Biochemist: The target is an SmpA / OmlA family protein from Bradyrhizobium erythrophlei: MVLACVPGNARATCGVTRASYAALQMLMAYSDVVKTLGCEGEHIFDRKDDPSMVSYEYMWDGAAPRSSVSLVFGNGKLMSMSQYNLD

The starting minibinder is: EAYRADFNGGPFSIEKSELTRRLARAASGEALRSPSLRRLLERILARAGDEAYRLHLYFTIASVSPEDARRFLERQLRTVERAPD

Folding the sequences together gives this model.
Amino acid sequence: MVLACVPGNARATCGVTRASYAALQMLMAYSDVVKTLGCEGEHIFDRKDDPSMVSYEYMWDGAAPRSSVSLVFGNGKLMSMSQYNLD
Amino acid sequence: EAYRADFNGGPFSIEKSELTRRLARAASGEALRSPSLRRLLERILARAGDEAYRLHLYFTIASVSPEDARRFLERQLRTVERAPD
Repeated sequence: MVLACVPGNARATCGVTRASYAALQMLMAYSDVVKTLGCEGEHIFDRKDDPSMVSYEYMWDGAAPRSSVSLVFGNGKLMSMSQYNLD
Repeated sequence: EAYRADFNGGPFSIEKSELTRRLARAASGEALRSPSLRRLLERILARAGDEAYRLHLYFTIASVSPEDARRFLERQLRTVERAPD
């Protein structure tokens, strides 16, 4: 029993900056995007109507108030990136 | 091959194959005909006011099913309604 070791408190909300967004490159794997942004995204929906490419939509909060990032991954690779109000 | 543009005050990028799929889906326009989704959209836009953001929302929901558009808009509503603590 490890009484003195408490895994870290929940970190403050991950917030994507304009700089971290600019570091993203098309066709990156989801795991590489998570490493670049520093946190997992929120899965929003899937598109499975084309069996040759299953697409996944993820969103992150931005660091700025009322900001966000939307990323789409097709067959595990970044296919679309857009942002709102990043600073 | 990707299409790139400045949109919403920063870079927007989309692979051409993904853009083609979105345009094909948008031809149906199903989500835009939903009164409840239109009310969600109006609530979001009342707070945001940004024309580029408005275009982003319209483009996104035009290319997806009504159920997916609802999940997307509800997530967006959390963004614009959440005050920083």

Structural biologist: Every structure and outcome here is computed, so a model's prediction, rather than an assay, decides how each candidate fares.

Biochemist: The first candidate has glutamate in place of the binder's Pro66, a fourth-helix residue with no steady target contact. What happens?

Structural biologist: The modelled interface is essentially unchanged. Glutamate finds no partner either, and we keep the starting design.

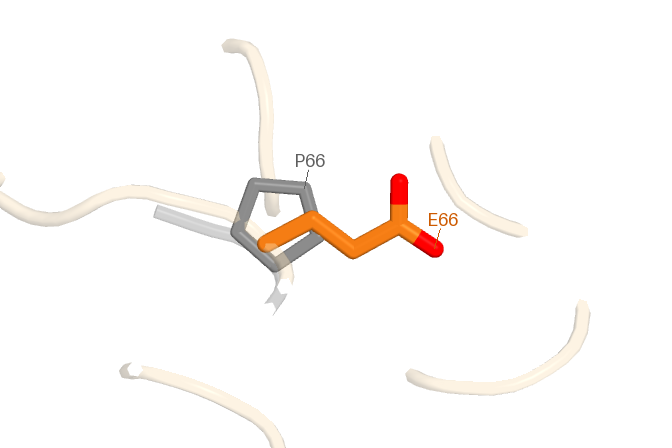
Glutamate in place of Pro66, with no target residue nearby; close-ups show old side chains gray, new ones orange and target residues blue. These views use one predicted model apiece and draw its polar contacts as dashes; some don't hold up in repeat predictions, and the text doesn't count them.

Biochemist: And glutamate in place of Val64, a loop residue resting on the target's Phe45?

Structural biologist: The modelled interface holds level, so valine stays. Glutamate keeps that contact and pairs with target Arg47, but binder Arg25 loses its salt bridge to target Asp49, perhaps cancelling the gain.

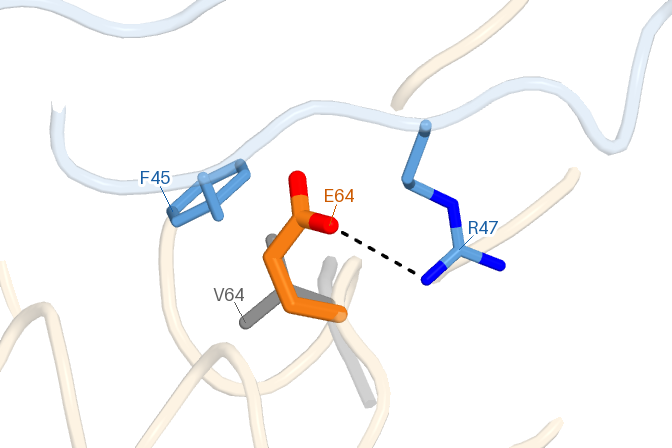
Glutamate in place of Val64, beside target Phe45 and Arg47.

Biochemist: The binder's first helix meets target Asp50 and Met53 through Arg21. What about lysine in place of Arg21?

Structural biologist: The modelled interface deteriorates, and the binder cannot be placed reliably. Lysine preserves the charge, so arginine's reach or broad, flat tip may matter.

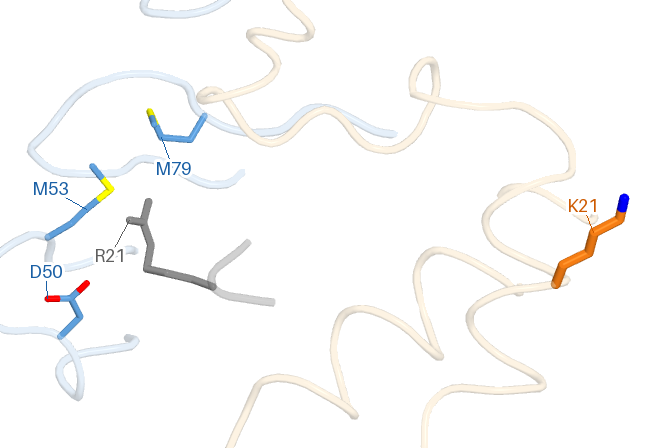
Lysine in place of Arg21, overlaid on the earlier pose near target Asp50, Met53 and Met79.

Biochemist: Next come glutamine in place of Asn8 and asparagine in place of Arg75. Loop residue Asn8 hydrogen-bonds to target Gln83; Arg75, in the fourth helix, pairs with target Glu42 and Asp61 and lies against Ile44 and Met59.

Structural biologist: Together they make the modelled interface deteriorate sharply, leaving no dependable pose. Short, neutral asparagine cannot form those salt bridges, a plausible cause, though neither replacement is isolated.

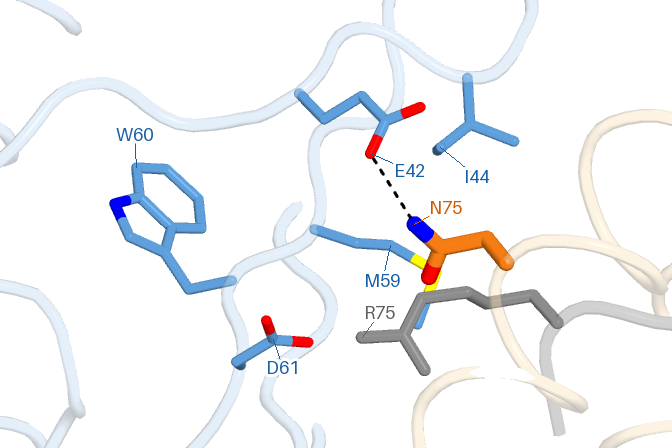
Asparagine in place of Arg75, near target Glu42, Ile44, Met59 and Asp61.

Biochemist: How about arginine in place of Gly49, in a binder loop without steady target contact?

Structural biologist: The modelled interface improves, making this the best design so far. Arginine gains no lasting partner, and binder Asn8 loses a hydrogen bond to target Gln83, so the contacts don't explain it.

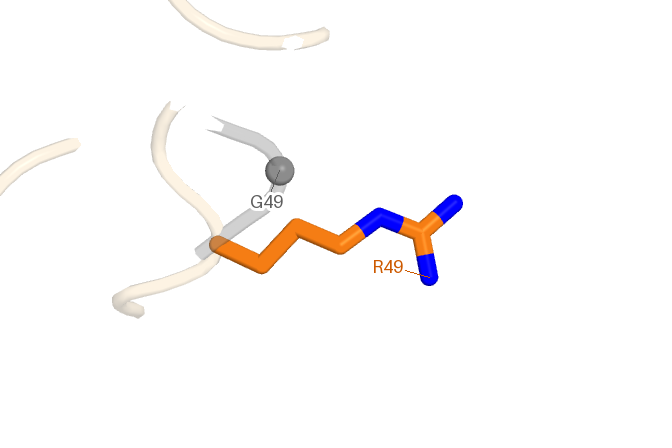
Arginine in place of Gly49, with no target residue close enough to draw.

Biochemist: Building on that, take methionine in place of Arg22, which sits in the first helix near the target's like-charged Arg47, and phenylalanine in place of the doubly salt-bridged Arg75.

Structural biologist: A steep deterioration of the modelled interface follows, with the pose uncertain. Any relief of repulsion may be outweighed by losing Arg75's charge, but the effects cannot be separated.

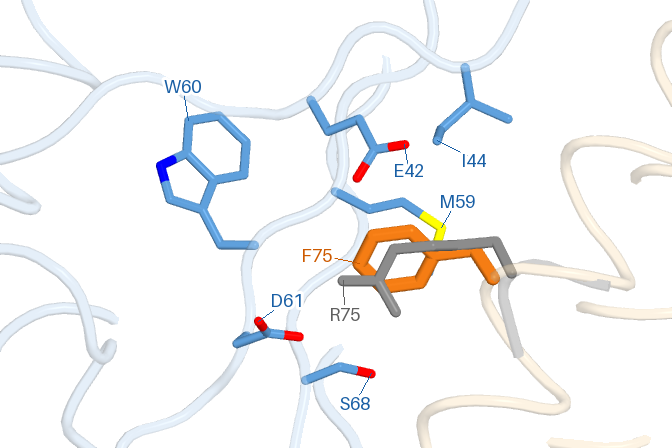
Phenylalanine in place of Arg75, near target Glu42, Ile44, Met59 and Asp61.

Biochemist: What of phenylalanine in place of Arg21, now paired with target Asp50, plus histidine in place of Tyr53, which leans from the third helix onto target Tyr84?

Structural biologist: The modelled interface deteriorates greatly, and no convincing arrangement emerges. That fits a preference for arginine at 21, although the smaller ring at 53 could contribute.

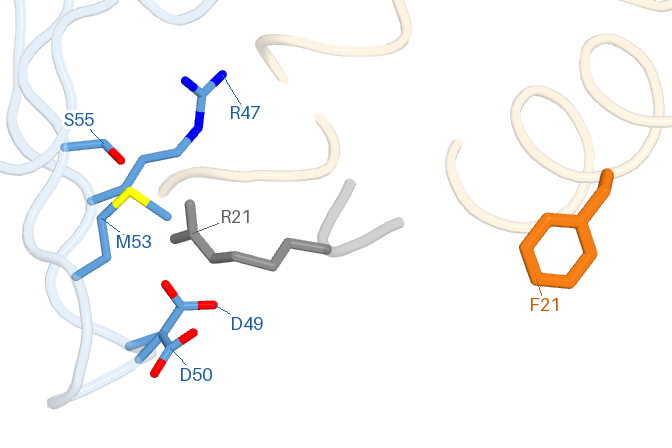
Phenylalanine in place of Arg21, overlaid on the earlier pose near target Asp49, Asp50 and Met53.

Biochemist: Suppose we put arginine in place of Glu15. This second-strand residue touches target Met26, Leu27 and Met79, and pairs backbones with Met79.

Structural biologist: Here the modelled interface deteriorates. Arginine keeps all those contacts, but binder Ser13 leaves target Met26, binder Val80 loses a hydrogen bond to target Arg66, and binder Arg47 nears that same positive residue. The cost may be indirect.

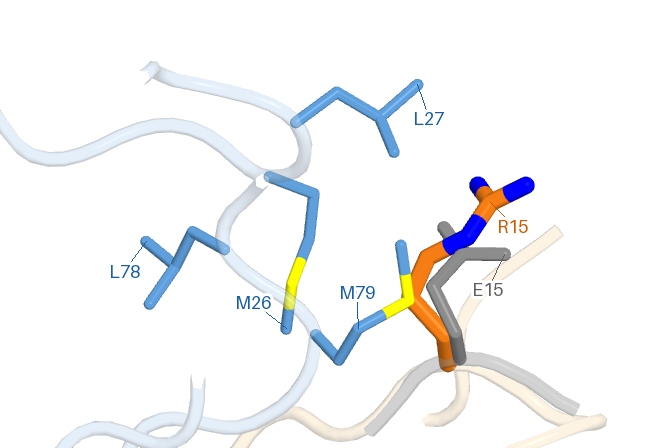
Arginine in place of Glu15, beside target Met26, Leu27 and Met79.

Biochemist: Now leucine in place of Gly9, a loop residue grazing target Arg18 and Gln83, with methionine in place of Asp68, which meets target Phe45 from the fourth helix.

Structural biologist: The modelled interface deteriorates severely. With two replacements and no trustworthy pose, the cause remains open.

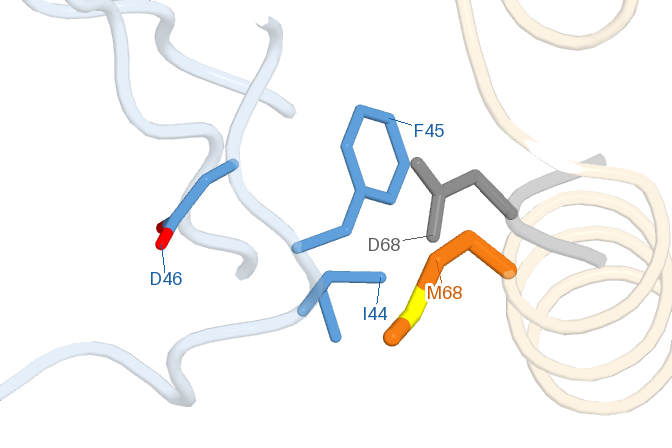
Methionine in place of Asp68, near target Ile44, Phe45 and Asp46.

Biochemist: Arg25, in the binder's first helix, forms a salt bridge with target Asp49. What does tyrosine in place of Arg25 do?

Structural biologist: It makes the modelled interface deteriorate markedly, and the binder's position becomes unclear. Tyrosine probably cannot stand in for a flexible positive group beside this acidic loop.

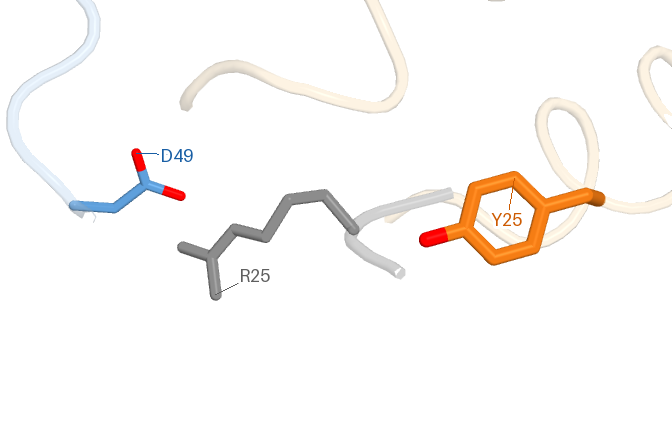
Tyrosine in place of Arg25, overlaid on the earlier pose beside target Asp49.

Biochemist: In the second strand, consider serine in place of Pro11 and arginine in place of Ser13. Pro11 touches and hydrogen-bonds to target Tyr21; Ser13 touches target Met26 and Met81, pairing backbones with Met81.

Structural biologist: The modelled interface improves, and both replacements enter the best design so far. Ser11 hydrogen-bonds to target Ser82 and Gln83, Arg13 keeps Met81 and adds a bond to target Ser80, and binder Gly9 pairs with target Asn85. Serine has the backbone NH that proline lacks, which may extend the strand pairing, though credit belongs to the pair.

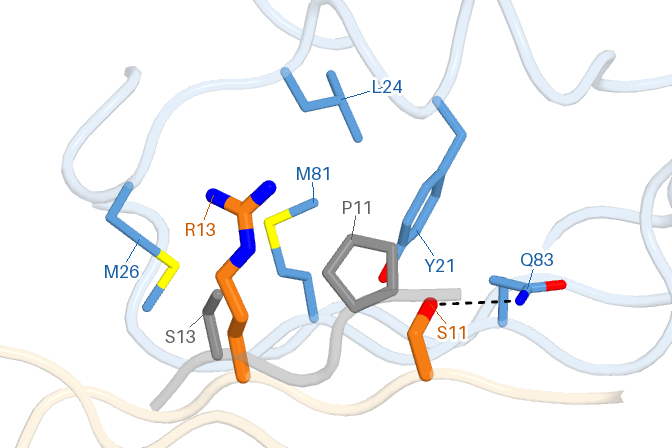
Serine in place of Pro11 and arginine in place of Ser13, near target Tyr21, Met26, Met81 and Gln83.

Biochemist: And methionine in place of Glu18, which rests on target Met79 from the first helix?

Structural biologist: No appreciable change in the modelled interface, so glutamate remains. Methionine additionally reaches target Met53 and Val72, but the extra hydrophobic contact apparently buys little.

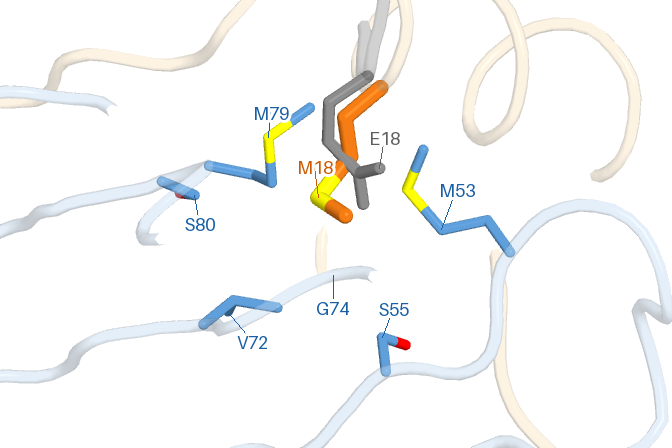
Methionine in place of Glu18, among target Met53, Val72 and Met79.

Biochemist: Then histidine in place of Gly9 and serine in place of Gly10? The first pairs backbones with target Asn85; the second brushes target Gln83 and Tyr84.

Structural biologist: The modelled interface stays about the same, and we retain the glycines. His9 preserves the backbone bond. Ser10 settles against target Tyr84 while binder Asp50 leaves it, possibly an even trade.

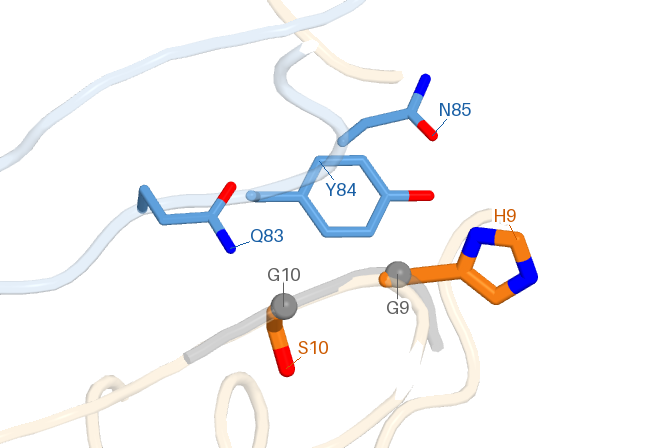
Histidine and serine in place of Gly9 and Gly10, beside target Gln83, Tyr84 and Asn85.

Biochemist: What about proline in place of Ser11, which bonds to target Ser82 and Gln83, with arginine in place of Glu18, the neighbour of target Met79?

Structural biologist: The modelled interface deteriorates heavily. The binder shifts, neither new residue holds a steady contact, and binder Gly9 and Arg13 lose their backbone bonds to the target. Proline plausibly interrupts the pairing, but Arg18 may share responsibility.

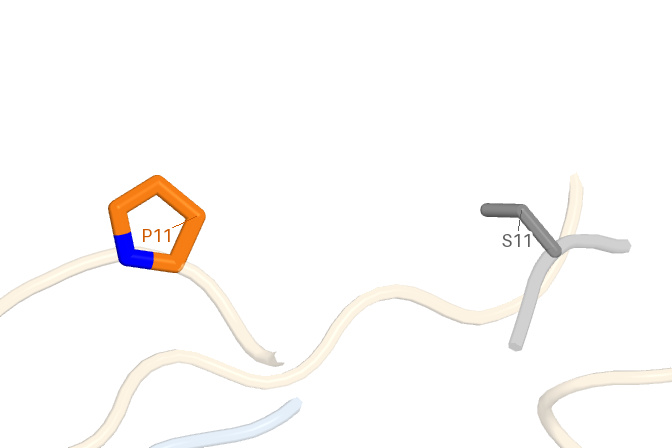
Proline in place of Ser11, with the old binder overlaid on the new pose and no target residue nearby.

Biochemist: Binder Ala48 sits in a loop against target Tyr84. How does tyrosine in place of Ala48 fare?

Structural biologist: The modelled interface deteriorates. Tyrosine adds contact with target Arg66 and a hydrogen bond to Asn85, yet binder Ser11 and Arg13 lose bonds to target Ser82 and Ser80. Its bulk may nudge the paired strands out of alignment.

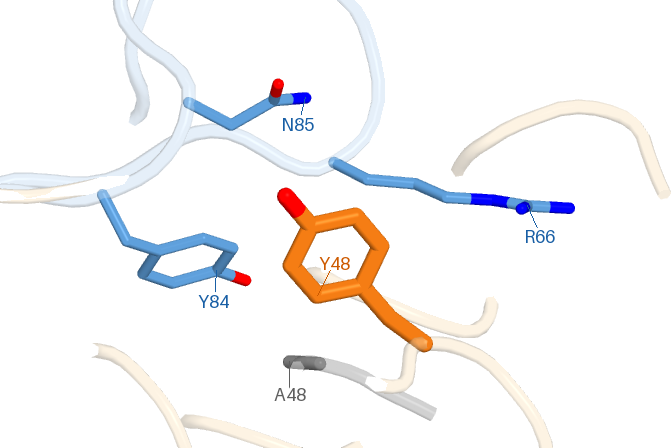
Tyrosine in place of Ala48, near target Arg66, Tyr84 and Asn85.

Biochemist: Another candidate combines tryptophan in place of Arg13, which contacts target Ser80 and Met81, with methionine in place of Tyr53, which touches target Tyr84.

Structural biologist: The deterioration of the modelled interface is large. Trp13 keeps Met81 and reaches target Met26, and Met53 still meets Tyr84, but binder Glu15 loses target Met26 and Leu27. Tryptophan may crowd that patch, though either replacement could matter.

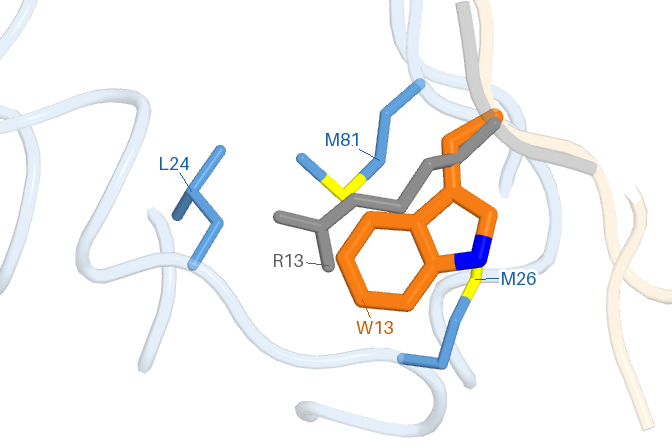
Tryptophan in place of Arg13, near target Leu24, Met26 and Met81.

Biochemist: What follows from histidine in place of Tyr53, against target Tyr84, and glutamate in place of Arg78, a fourth-helix residue salt-bridged to target Glu42?

Structural biologist: The modelled interface deteriorates substantially. His53 still touches Tyr84, but binder Ala48 and Asp50 leave it, and Glu78 has no steady partner. Both charge repulsion and rearranged packing are possible causes.

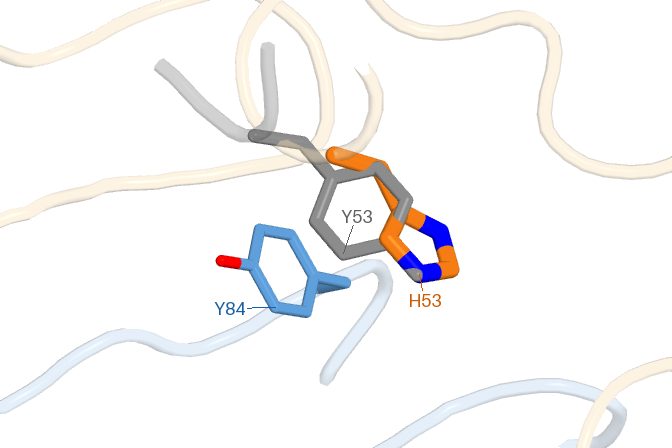
Histidine in place of Tyr53, beside target Tyr84.

Biochemist: Take arginine in place of Glu15 again, against target Met26, Leu27 and Met79, now with aspartate in place of Ser63, a loop residue just skimming target Arg47.

Structural biologist: This time the modelled interface improves, and the pair joins the best design so far. Arg15 preserves the old contacts, Asp63 forms a salt bridge with target Arg47, and binder Thr60 hydrogen-bonds to that arginine too. Since Arg15 alone was unfavorable, Asp63 is the likelier contributor, but that comparison involved an earlier design.

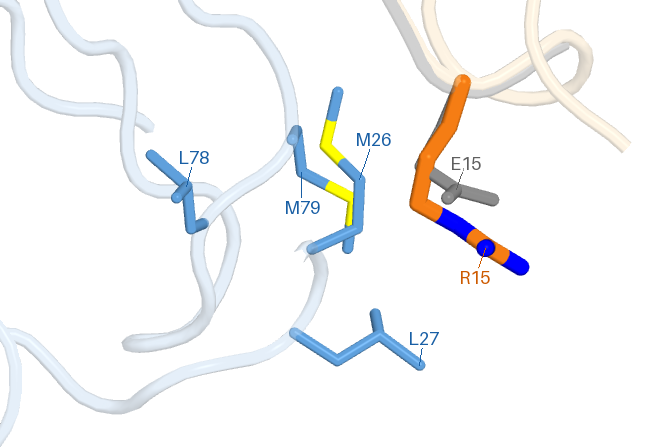
Arginine in place of Glu15, near target Met26, Leu27, Leu78 and Met79.

Biochemist: And tyrosine in place of Thr79, which lies in the fourth helix against target Arg66, Ser67 and Ser68?

Structural biologist: The modelled interface deteriorates steeply. Tyrosine hydrogen-bonds to target Ser68 and reaches Tyr84, while binder Ala48 and Asp50 lose Tyr84 and Ser11 loses its bond to target Ser82. The large ring probably displaces useful contacts.

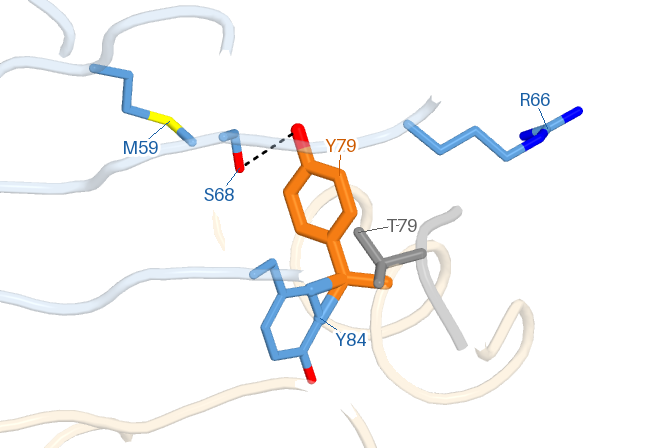
Tyrosine in place of Thr79, with the old binder overlaid on the new pose near target Arg66, Ser68 and Tyr84.

Biochemist: Which design is best overall?

Structural biologist: The one carrying Ser11, Arg13, Arg15, Arg49 and Asp63. Its modelled interface is confidently predicted and greatly improved over the start.

Its sequence is: EAYRADFNGGSFRIRKSELTRRLARAASGEALRSPSLRRLLERILARARDEAYRLHLYFTIADVSPEDARRFLERQLRTVERAPD

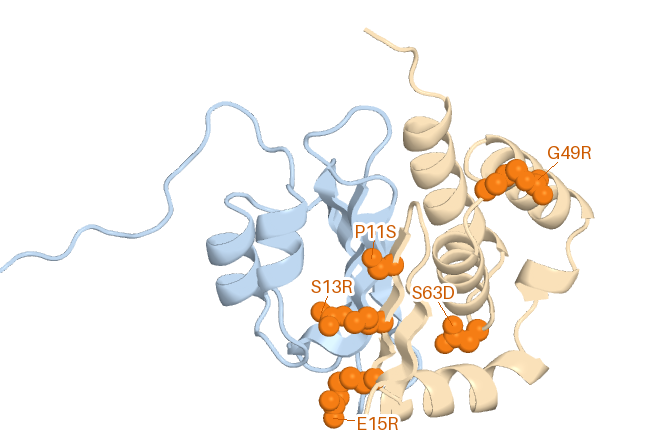
The final complex, target pale blue and binder pale orange, with side chains differing from the start as orange spheres.

Biochemist: So what does this target want from a binder?

Structural biologist: The predictions favor backbone pairing from binder positions 9, 11, 13 and 15 along target Met79 to Asn85, with a residue such as serine that can donate a backbone hydrogen bond at 11. They favor arginines at binder 21 and 25 near the target's acidic Asp49 and Asp50, probably arginines at 75 and 78 facing its Glu42 and Asp61, and aspartate at 63 facing its Arg47. Binder Val64 and Phe72 cover target Phe45, and Tyr53 meets target Tyr84, though their individual value is unsettled.

They disfavor removing those arginines, even for lysine at 21, and putting bulky rings at binder 48 or 79, where small residues fit. Added contacts seem to count for little when they cost the strand its hydrogen bonds.